The target was a DUF6984 family protein from Aureibaculum, and its sequence here may represent a single domain. The site lay across several strands and nearby loops, where many acidic side chains mixed with hydrophobic and polar ones.

Target sequence: MKPIRDLTKEEIELTTYLLSLIPEFDVEIPKKAWTMDDEEMGSISFDLEGKAEFGEVLIQAEYEDTDGVTVLITLTEDKGGNLFELDFWKTDFTKLIEYPKPEKINQENDNN

The binder was an antibody Fv, made of the variable domains of a heavy chain (HC) and a light chain (LC).

Starting design: VH: DVQLQESGPSLVKPSQTLSLTCSVTGDTISIKKWSWIRKFPGNRLEYMGYVDYDGDTYYNPSLKSRISITRDTSKNQYYLDLNSVTTEDTATYYCANSNLDYWGQGTLVTVSA VL: DIVLTQSPATLSVTPGNSVSLSCRASQSVYKGLHWYQQKSHESPRLLIKYLRMRVSGIPSRFSGSGSGTDFTLSINSVETEDFGMYFCQQDVGFPYTFGGGTKLEIK

The predicted pose of the binder on its target:
């Protein structure tokens, strides 16, 4: 079994903010997730049973960590329309230093 | 609005050093990374290297000890020196920011006897 | 070095038709794959970053897709202003590298 846990305050705030940027997308944020093994970048999966399939990217955003390195944030849904993953990729493959705060998110670019 | 402008000679003889300046306006060079890229005849682009906010440099191994990138933060400029040039170094040289979304207009440098 | 192979080298299209440009990496570049347009006598212009993020001001007819090593830039309903060179670029493995380019020209 994956180490299922409650979402942190920061995870809830970030996910809530990202969903607010998606018009007419009304999905309840799950209360639980598990931390993915991504070298401490902080990605989480909402697929508690490991049975869901990736459906679609909902939104991507950029965040500049305190060391000046870009972190790409990706929120996805599964084929059933439920949240699937909140993914962080720090582009130099080092660990995330500061968890992204909504006010620091750069969302000036269009998403596909 | 960030603007980058290359300046320097358009003609350099073989075995000499190619020296270019990038002048940056609308941003402060001391807090970001700044790149040099070149485009050869035939549309091949080569990433040459960058200088980071700490002044550390990272060079394409294909250029090895021939390349030097330096900066003068008081002038908001950074520089390219390419030593021992040959005709194969004929290219359009660009300066650009770290994300490669702001580019200078480019300067054609011809290496010819 | 990570080699980016673009195909086709030249793509002739009648305005109004849609096209797809291919970029294949010699090893995974994860999401660090970007697309540039360069018209004659101009500097490269970033169109799409991180596979699919359209840069501000880029028309919605441009879109990116792909994963791992196979990537596509799609242009729906090509306009006359779209003709020129297109390059993919990776910034995951140093030295950063560009593809050889695809020339999009009027048929």

Numbering runs sequentially along each chain rather than following an antibody scheme. All structures and binding outcomes were predicted by modelling the interface, and none was measured. Each trial was made from, and compared with, the best design so far, called the working design.

## Trial 1

HC Tyr53Glu in CDR-H2 was combined with LC Gly32Trp in CDR-L1 and LC Ser56Tyr in CDR-L2. The starting antibody could not be placed reliably on the target, so the old residues had no assignable contacts. Predicted affinity was lower, and the mutations were dropped. The variant's placement was also uncertain, leaving the cause unknown.

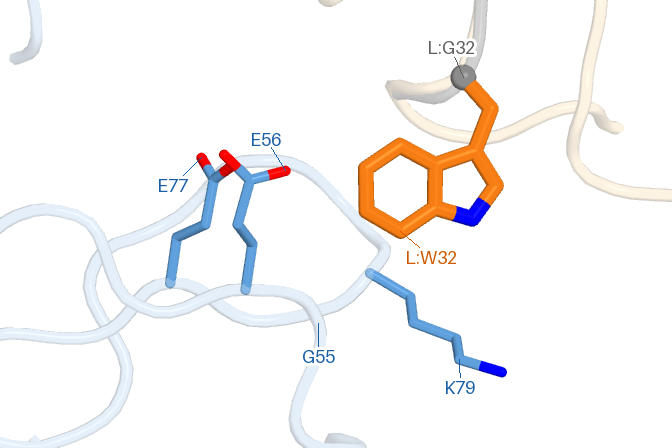
LC Gly32Trp near target Gly55, Glu56, Glu77 and Lys79, with the old binder overlaid on the new pose, the old side chain gray, the new one orange and target residues blue. Here and below, any dashes link polar atoms that lie close in one sampled model; the description keeps to bonds found in a majority of the models.

## Trial 2

LC Arg52Thr replaced a long, positive CDR-L2 side chain, whose partners were unknown, with a short, neutral one. The calculation disfavored it. No dependable pose emerged, although losing a positive charge may have been costly against so acidic a target.

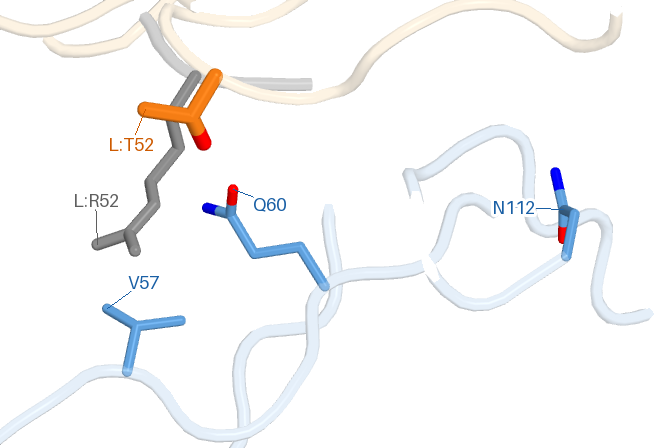
LC Arg52Thr beside target Val57, Gln60 and Asn112.

## Trial 3

LC Tyr30Gly in CDR-L1 came with LC Tyr50Leu and LC Arg54Lys in CDR-L2, all at positions without established contacts. Computed binding went down, so the starting sequence remained the working design. Two aromatic rings had been removed, but without a trustworthy structure the loss could not be traced to any one mutation.

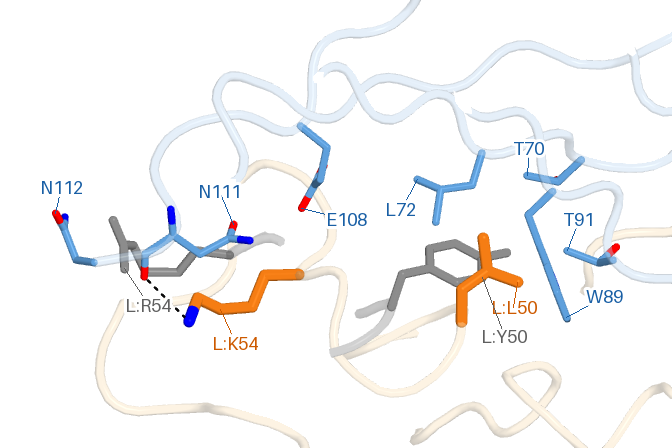
LC Tyr50Leu and LC Arg54Lys among target residues including Leu72, Trp89, Glu108 and Asn112.

## Trial 4

LC Arg52Asn put a neutral amide in place of the CDR-L2 arginine, whose contacts were still undefined. This was predicted to weaken binding and was set aside. The pose stayed unresolved, but threonine and asparagine had now fared alike, suggesting that arginine's charge or reach was useful.

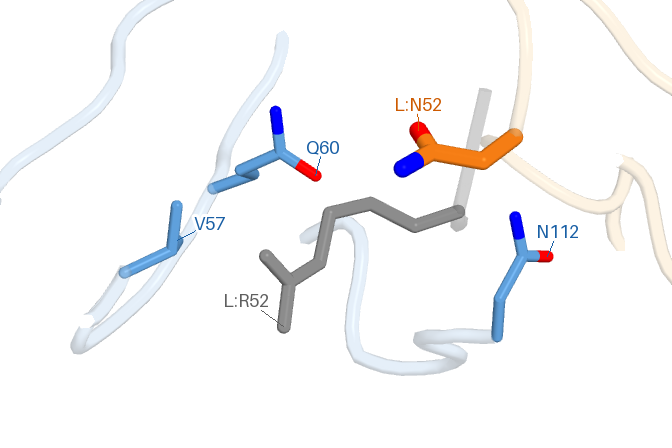
LC Arg52Asn beside target Val57, Gln60 and Asn112.

## Trial 5

LC Ser56Arg added a positive charge to CDR-L2, where the serine had no known partner. Predicted affinity was essentially unchanged, and serine was kept. The binding mode remained unclear, and extra positive charge alone was apparently not enough to help.

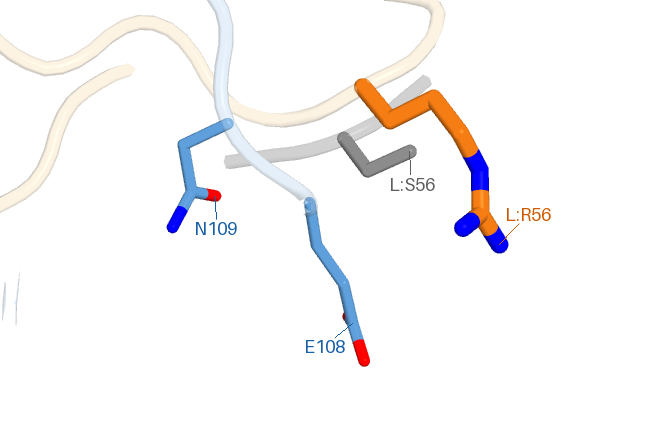
LC Ser56Arg near target Glu108 and Asn109.

## Trial 6

HC Thr28Ser in CDR-H1 was paired with LC Asp91Gly in CDR-L3, neither old residue having defined contacts. The pair was expected to enhance affinity and was carried forward.

The antibody now settled into a credible pose, yet neither new residue made steady contact with the target. The benefit was therefore probably indirect. Removing the aspartate may have eased repulsion from the acidic surface, or glycine may have let the loop relax, but the two mutations were not tested separately.

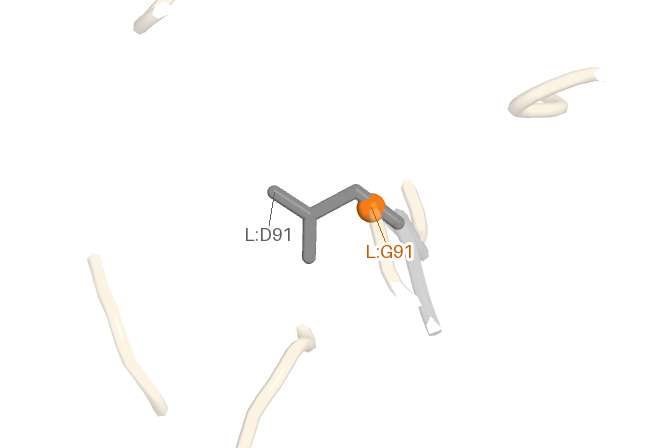
LC Asp91Gly, with no target residue near enough to be drawn.

## Trial 7

HC Tyr53Asn, LC Tyr50Asn and LC Met53Gln placed amides in the second CDR of each chain. HC Tyr53 had rested against target Asp67 and Gly68, hydrogen bonding to the backbone of the former. LC Tyr50 had covered target Glu62, Leu72, Trp89 and Thr91, while LC Met53 had touched target Gln60 and Ala61.

Predicted affinity was far lower, and the set was discarded. The variant could no longer be positioned reliably. Amides were probably poor substitutes for these broad rings and the nonpolar methionine, though each mutation's share was unknown.

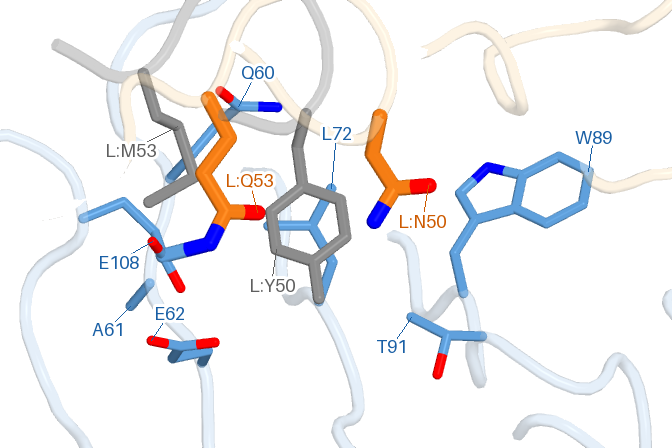
LC Met53Gln and LC Tyr50Asn with target residues including Gln60, Glu62, Leu72 and Trp89.

## Trial 8

HC Ile31Arg, HC Lys32Gly and HC Lys33Tyr rewrote a stretch of CDR-H1. The first two old residues had made no lasting contact, and HC Lys33 had only grazed target Gly68. Computed binding went up, and this became the working design.

HC Arg31 formed a salt bridge with target Glu64 and lay against target Asp67 and Gly68. HC Gly32 made a backbone-to-backbone hydrogen bond with target Asp67, while HC Tyr33 touched and hydrogen bonded to target Asp92. Elsewhere, HC Tyr53 reached target Val69 and HC Asn99 hydrogen bonded to target Thr70.

Engaging a nearly idle loop seemed to outweigh two costs: HC Asp27 came close to the like-charged target Glu64, and LC Arg52 lost contact with target Gln60. The credit belonged to the three mutations together.

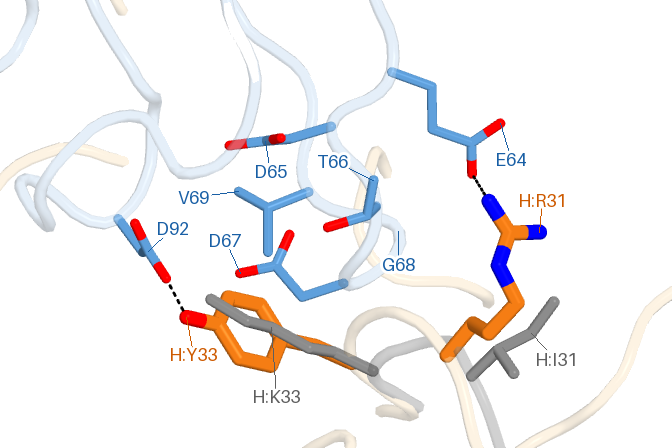
HC Ile31Arg and HC Lys33Tyr near target Glu64 through Val69 and Asp92, with the old binder overlaid on the new pose.

## Trial 9

LC Lys31Pro changed a CDR-L1 residue that had lain against target Leu72 and Trp89, hydrogen bonded to target Thr74 and formed a salt bridge with target Asp87. The mutation was favored by the calculation and was kept.

Proline gave up the polar bonds but still met target Leu72 and Trp89. Its compact, nonpolar ring may have suited that patch while stiffening the loop. Across the interface, HC Tyr33 gained contact with target Val69 and a hydrogen bond to target Thr91, HC Tyr53 hydrogen bonded to target Asp67, and HC Asp27 no longer sat close to target Glu64. LC Tyr30 lost contact with target Trp89, as did LC Tyr50 with target Thr91. A better overall fit apparently repaid the loss of a salt bridge.

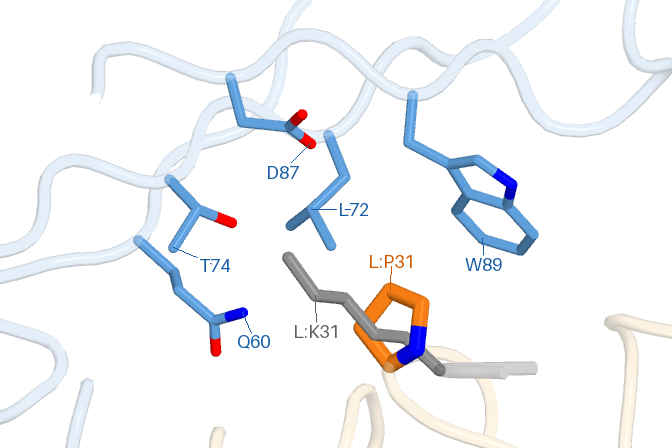
LC Lys31Pro with target Gln60, Leu72, Thr74, Asp87 and Trp89.

## Trial 10

LC Arg52Val was tried with LC Gly91Lys. The arginine had leaned on target Val57 and hydrogen bonded to its backbone, while the glycine had just brushed target Trp89 and Phe93. The pair was predicted to weaken binding greatly and was not kept.

No convincing pose remained. Valine's side chain could not supply the hydrogen bond, and lysine may have crowded the target's aromatic rings, so either could have contributed.

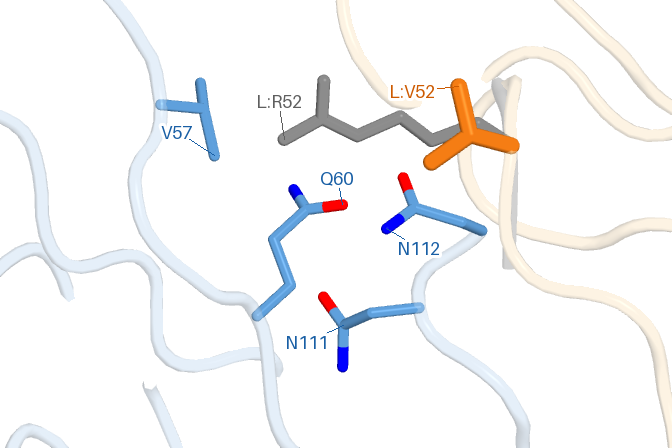
LC Arg52Val near target Val57, Gln60, Asn111 and Asn112, with the variant overlaid on the earlier pose.

## Trial 11

LC Tyr30Ser removed a CDR-L1 ring that had made only glancing contact with target Val57, Gln60 and Thr74. Computed binding went down sharply, so tyrosine stayed.

Serine found no stable partner. Although LC Tyr50 regained target Thr91, HC Tyr33 lost its packing against target Val69 and Asp92 and its hydrogen bond to target Thr91. These distant effects suggested that the removed ring had helped to orient the antibody.

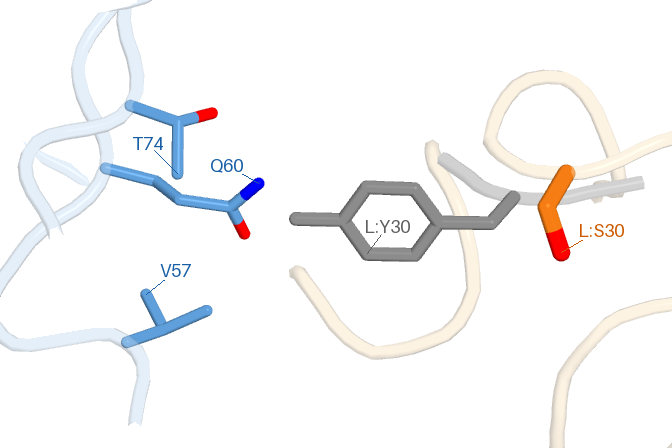
LC Tyr30Ser beside target Val57, Gln60 and Thr74.

## Trial 12

LC Tyr30Trp was combined with LC Lys49Arg in the framework and LC Val55Ala in CDR-L2. LC Tyr30 had skimmed target Val57, Gln60 and Thr74. LC Lys49 had formed a salt bridge with target Glu62 and touched target Asn109, which LC Val55 also grazed.

The calculation strongly disfavored the combination, and the working design stood. The variant had no reliable placement. Larger side chains might have spoiled the fit despite preserving aromaticity and charge, but no single cause could be isolated.

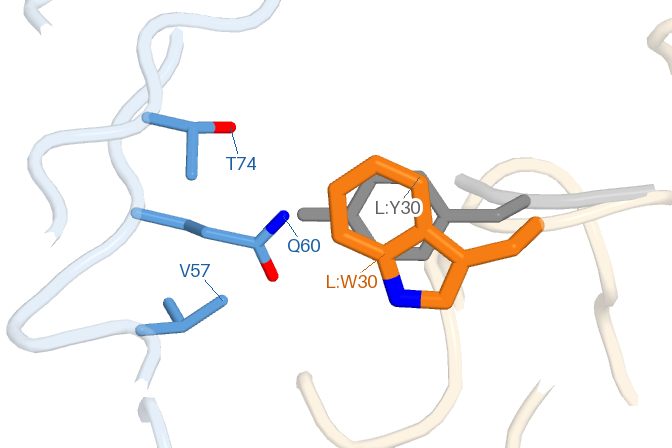
LC Tyr30Trp near target Val57, Gln60 and Thr74, with the variant overlaid on the earlier pose.

## Trial 13

HC Arg31Lys and LC Arg54Asp replaced two arginines. HC Arg31 had formed a salt bridge with target Glu64, hydrogen bonded to the backbone of target Thr66 and touched target Gly68. LC Arg54 had held target Asp110 through packing, a salt bridge and a backbone hydrogen bond, and had also bonded to the backbone of target Asn112.

The mutations were expected to reduce affinity severely and were dropped. The pose became uncertain. Aspartate probably turned attraction to target Asp110 into repulsion, while lysine may have lacked the reach and hydrogen bonding geometry of arginine.

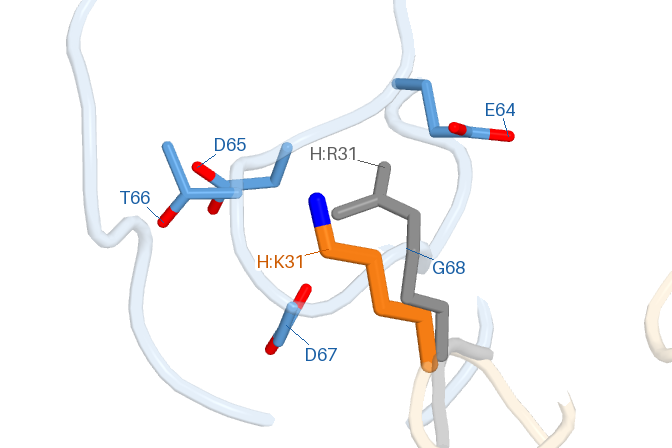
HC Arg31Lys alongside target Glu64 through Gly68.

## Trial 14

LC Tyr96Phe removed the hydroxyl from a CDR-L3 ring that had rested against target Phe93. Predicted affinity was higher, and the mutation joined the working design.

Phenylalanine kept the same partner, so the contacts alone did not explain the gain. It may have preserved the aromatic packing without the cost of partly burying a hydroxyl.

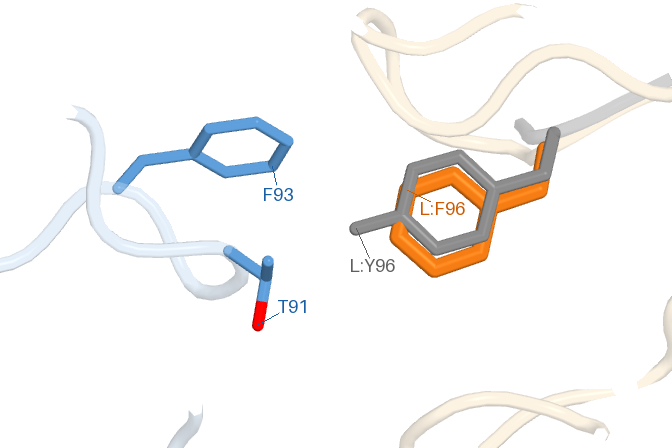
LC Tyr96Phe with target Thr91 and Phe93.

## Trial 15

LC Lys49Gln neutralized the framework residue that had formed a salt bridge with target Glu62. Computed binding went down steeply, and lysine was retained.

The antibody no longer adopted a dependable pose. Glutamine could offer hydrogen bonds but no countercharge, so this lone mutation suggested that the salt bridge was an important anchor outside the CDRs.

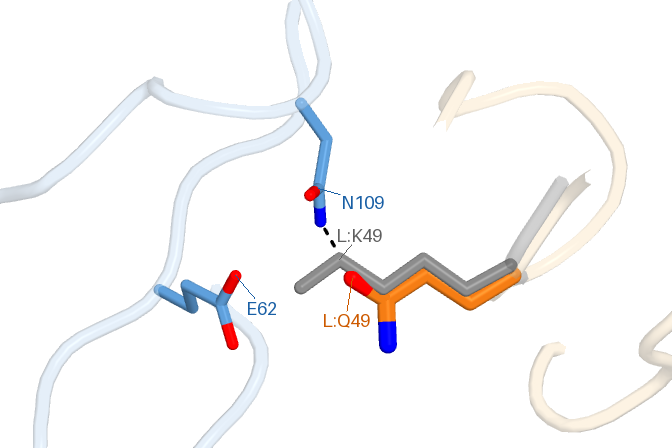
LC Lys49Gln near target Glu62 and Asn109.

## Trial 16

LC Lys49Arg was paired with LC Val92Pro in CDR-L3. The lysine had bridged to target Glu62, and the valine had sat against target Trp89. Predicted affinity was much lower, and neither mutation was adopted.

The new contacts could not be determined. Proline may have distorted the loop, or arginine may have fitted poorly despite its charge. Both variants containing LC Arg49 fared badly, but each carried other mutations too.

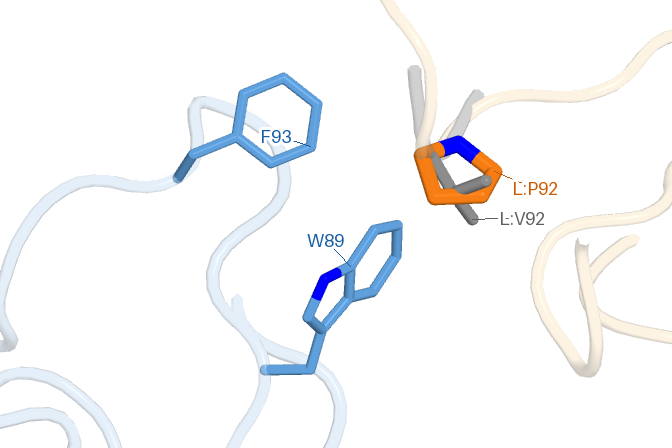
LC Val92Pro near target Trp89 and Phe93, with the variant overlaid on the earlier pose.

## Trial 17

HC Tyr53Asp replaced a CDR-H2 residue that had hydrogen bonded to target Asp67 and lain against both it and target Val69. The mutation was predicted to weaken binding and was rejected.

Aspartate lost those interactions and put a negative charge beside target Asp67. Repulsion and lost packing probably outweighed the contact that LC Tyr50 regained with target Thr91. The earlier glutamate and asparagine variants had also lacked the ring, although neither mutation was tested alone.

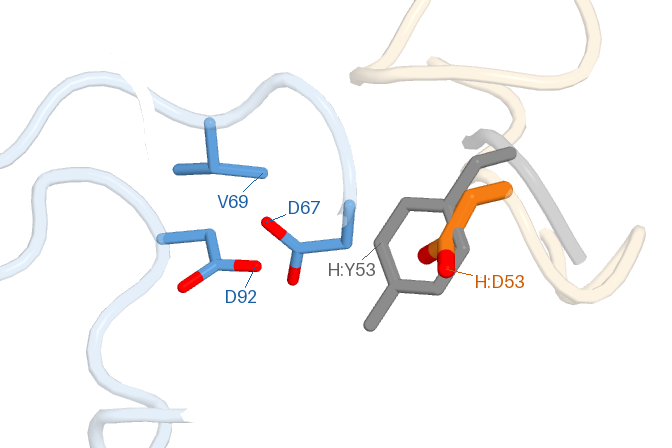
HC Tyr53Asp with target Asp67, Val69 and Asp92.

## Trial 18

LC Tyr30Ser was tried in the design that now carried LC Phe96. The tyrosine had still only brushed target Val57, Gln60 and Thr74. The calculation disfavored the mutation, though less heavily than in trial 11, and tyrosine was kept.

Serine again made no persistent contact, but this time HC Tyr33 kept its interactions, which may explain the smaller penalty. The ring seemed to matter more than its light contacts implied.

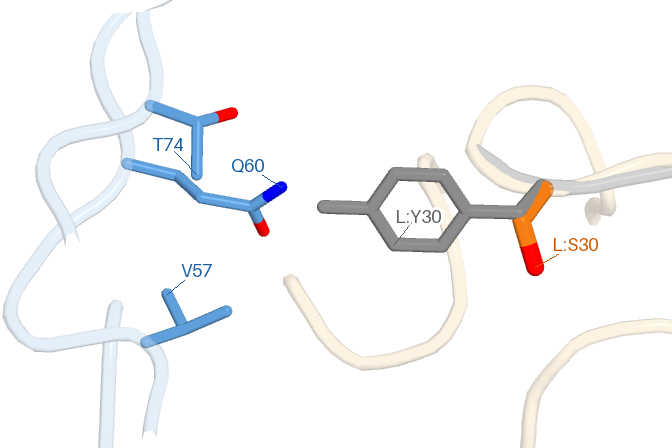
LC Tyr30Ser near target Val57, Gln60 and Thr74.

## The final design

The best design was the one made in trial 14. It carried HC Thr28Ser, Ile31Arg, Lys32Gly and Lys33Tyr, together with LC Lys31Pro, Asp91Gly and Tyr96Phe. Its predicted affinity was far higher than that of the starting design, and its interface was modelled with moderate confidence.

Final design: VH: DVQLQESGPSLVKPSQTLSLTCSVTGDSISRGYWSWIRKFPGNRLEYMGYVDYDGDTYYNPSLKSRISITRDTSKNQYYLDLNSVTTEDTATYYCANSNLDYWGQGTLVTVSA VL: DIVLTQSPATLSVTPGNSVSLSCRASQSVYPGLHWYQQKSHESPRLLIKYLRMRVSGIPSRFSGSGSGTDFTLSINSVETEDFGMYFCQQGVGFPFTFGGGTKLEIK

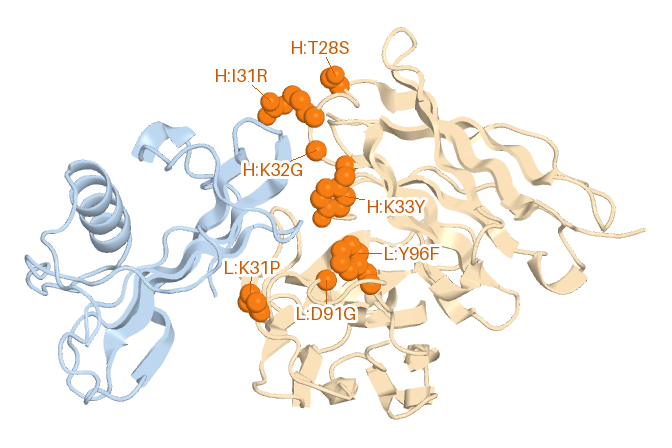
The whole final complex, with the target pale blue, the binder pale orange and side chains that differ from the start shown as orange spheres.

## What the target wanted

The predictions favored positive side chains placed directly against the target's acids: HC Arg31 at target Glu64, LC Lys49 at target Glu62 and LC Arg54 at target Asp110. Of these, only LC Lys49 was tested alone. Placement seemed to matter more than net charge, since two favored variants removed lysines.

On the hydrophobic patch, they favored aromatic or compact nonpolar residues. LC Pro31 and LC Tyr50 covered target Leu72 and Trp89, LC Val92 also met target Trp89, and LC Phe96 met target Phe93. Around target Asp67, Val69 and Thr91, the preferred design combined the backbone bond of HC Gly32 with HC Tyr33 and HC Tyr53, which could both pack and hydrogen bond.

The calculations argued against placing an acid at HC 53, neutralizing LC Lys49 or LC Arg52, and trimming LC Tyr30 to serine. With less certainty, because the mutations came in groups, they also disfavored an acid at LC 54, a charged side chain at LC 91, proline at LC 92 and loss of the ring at LC 50.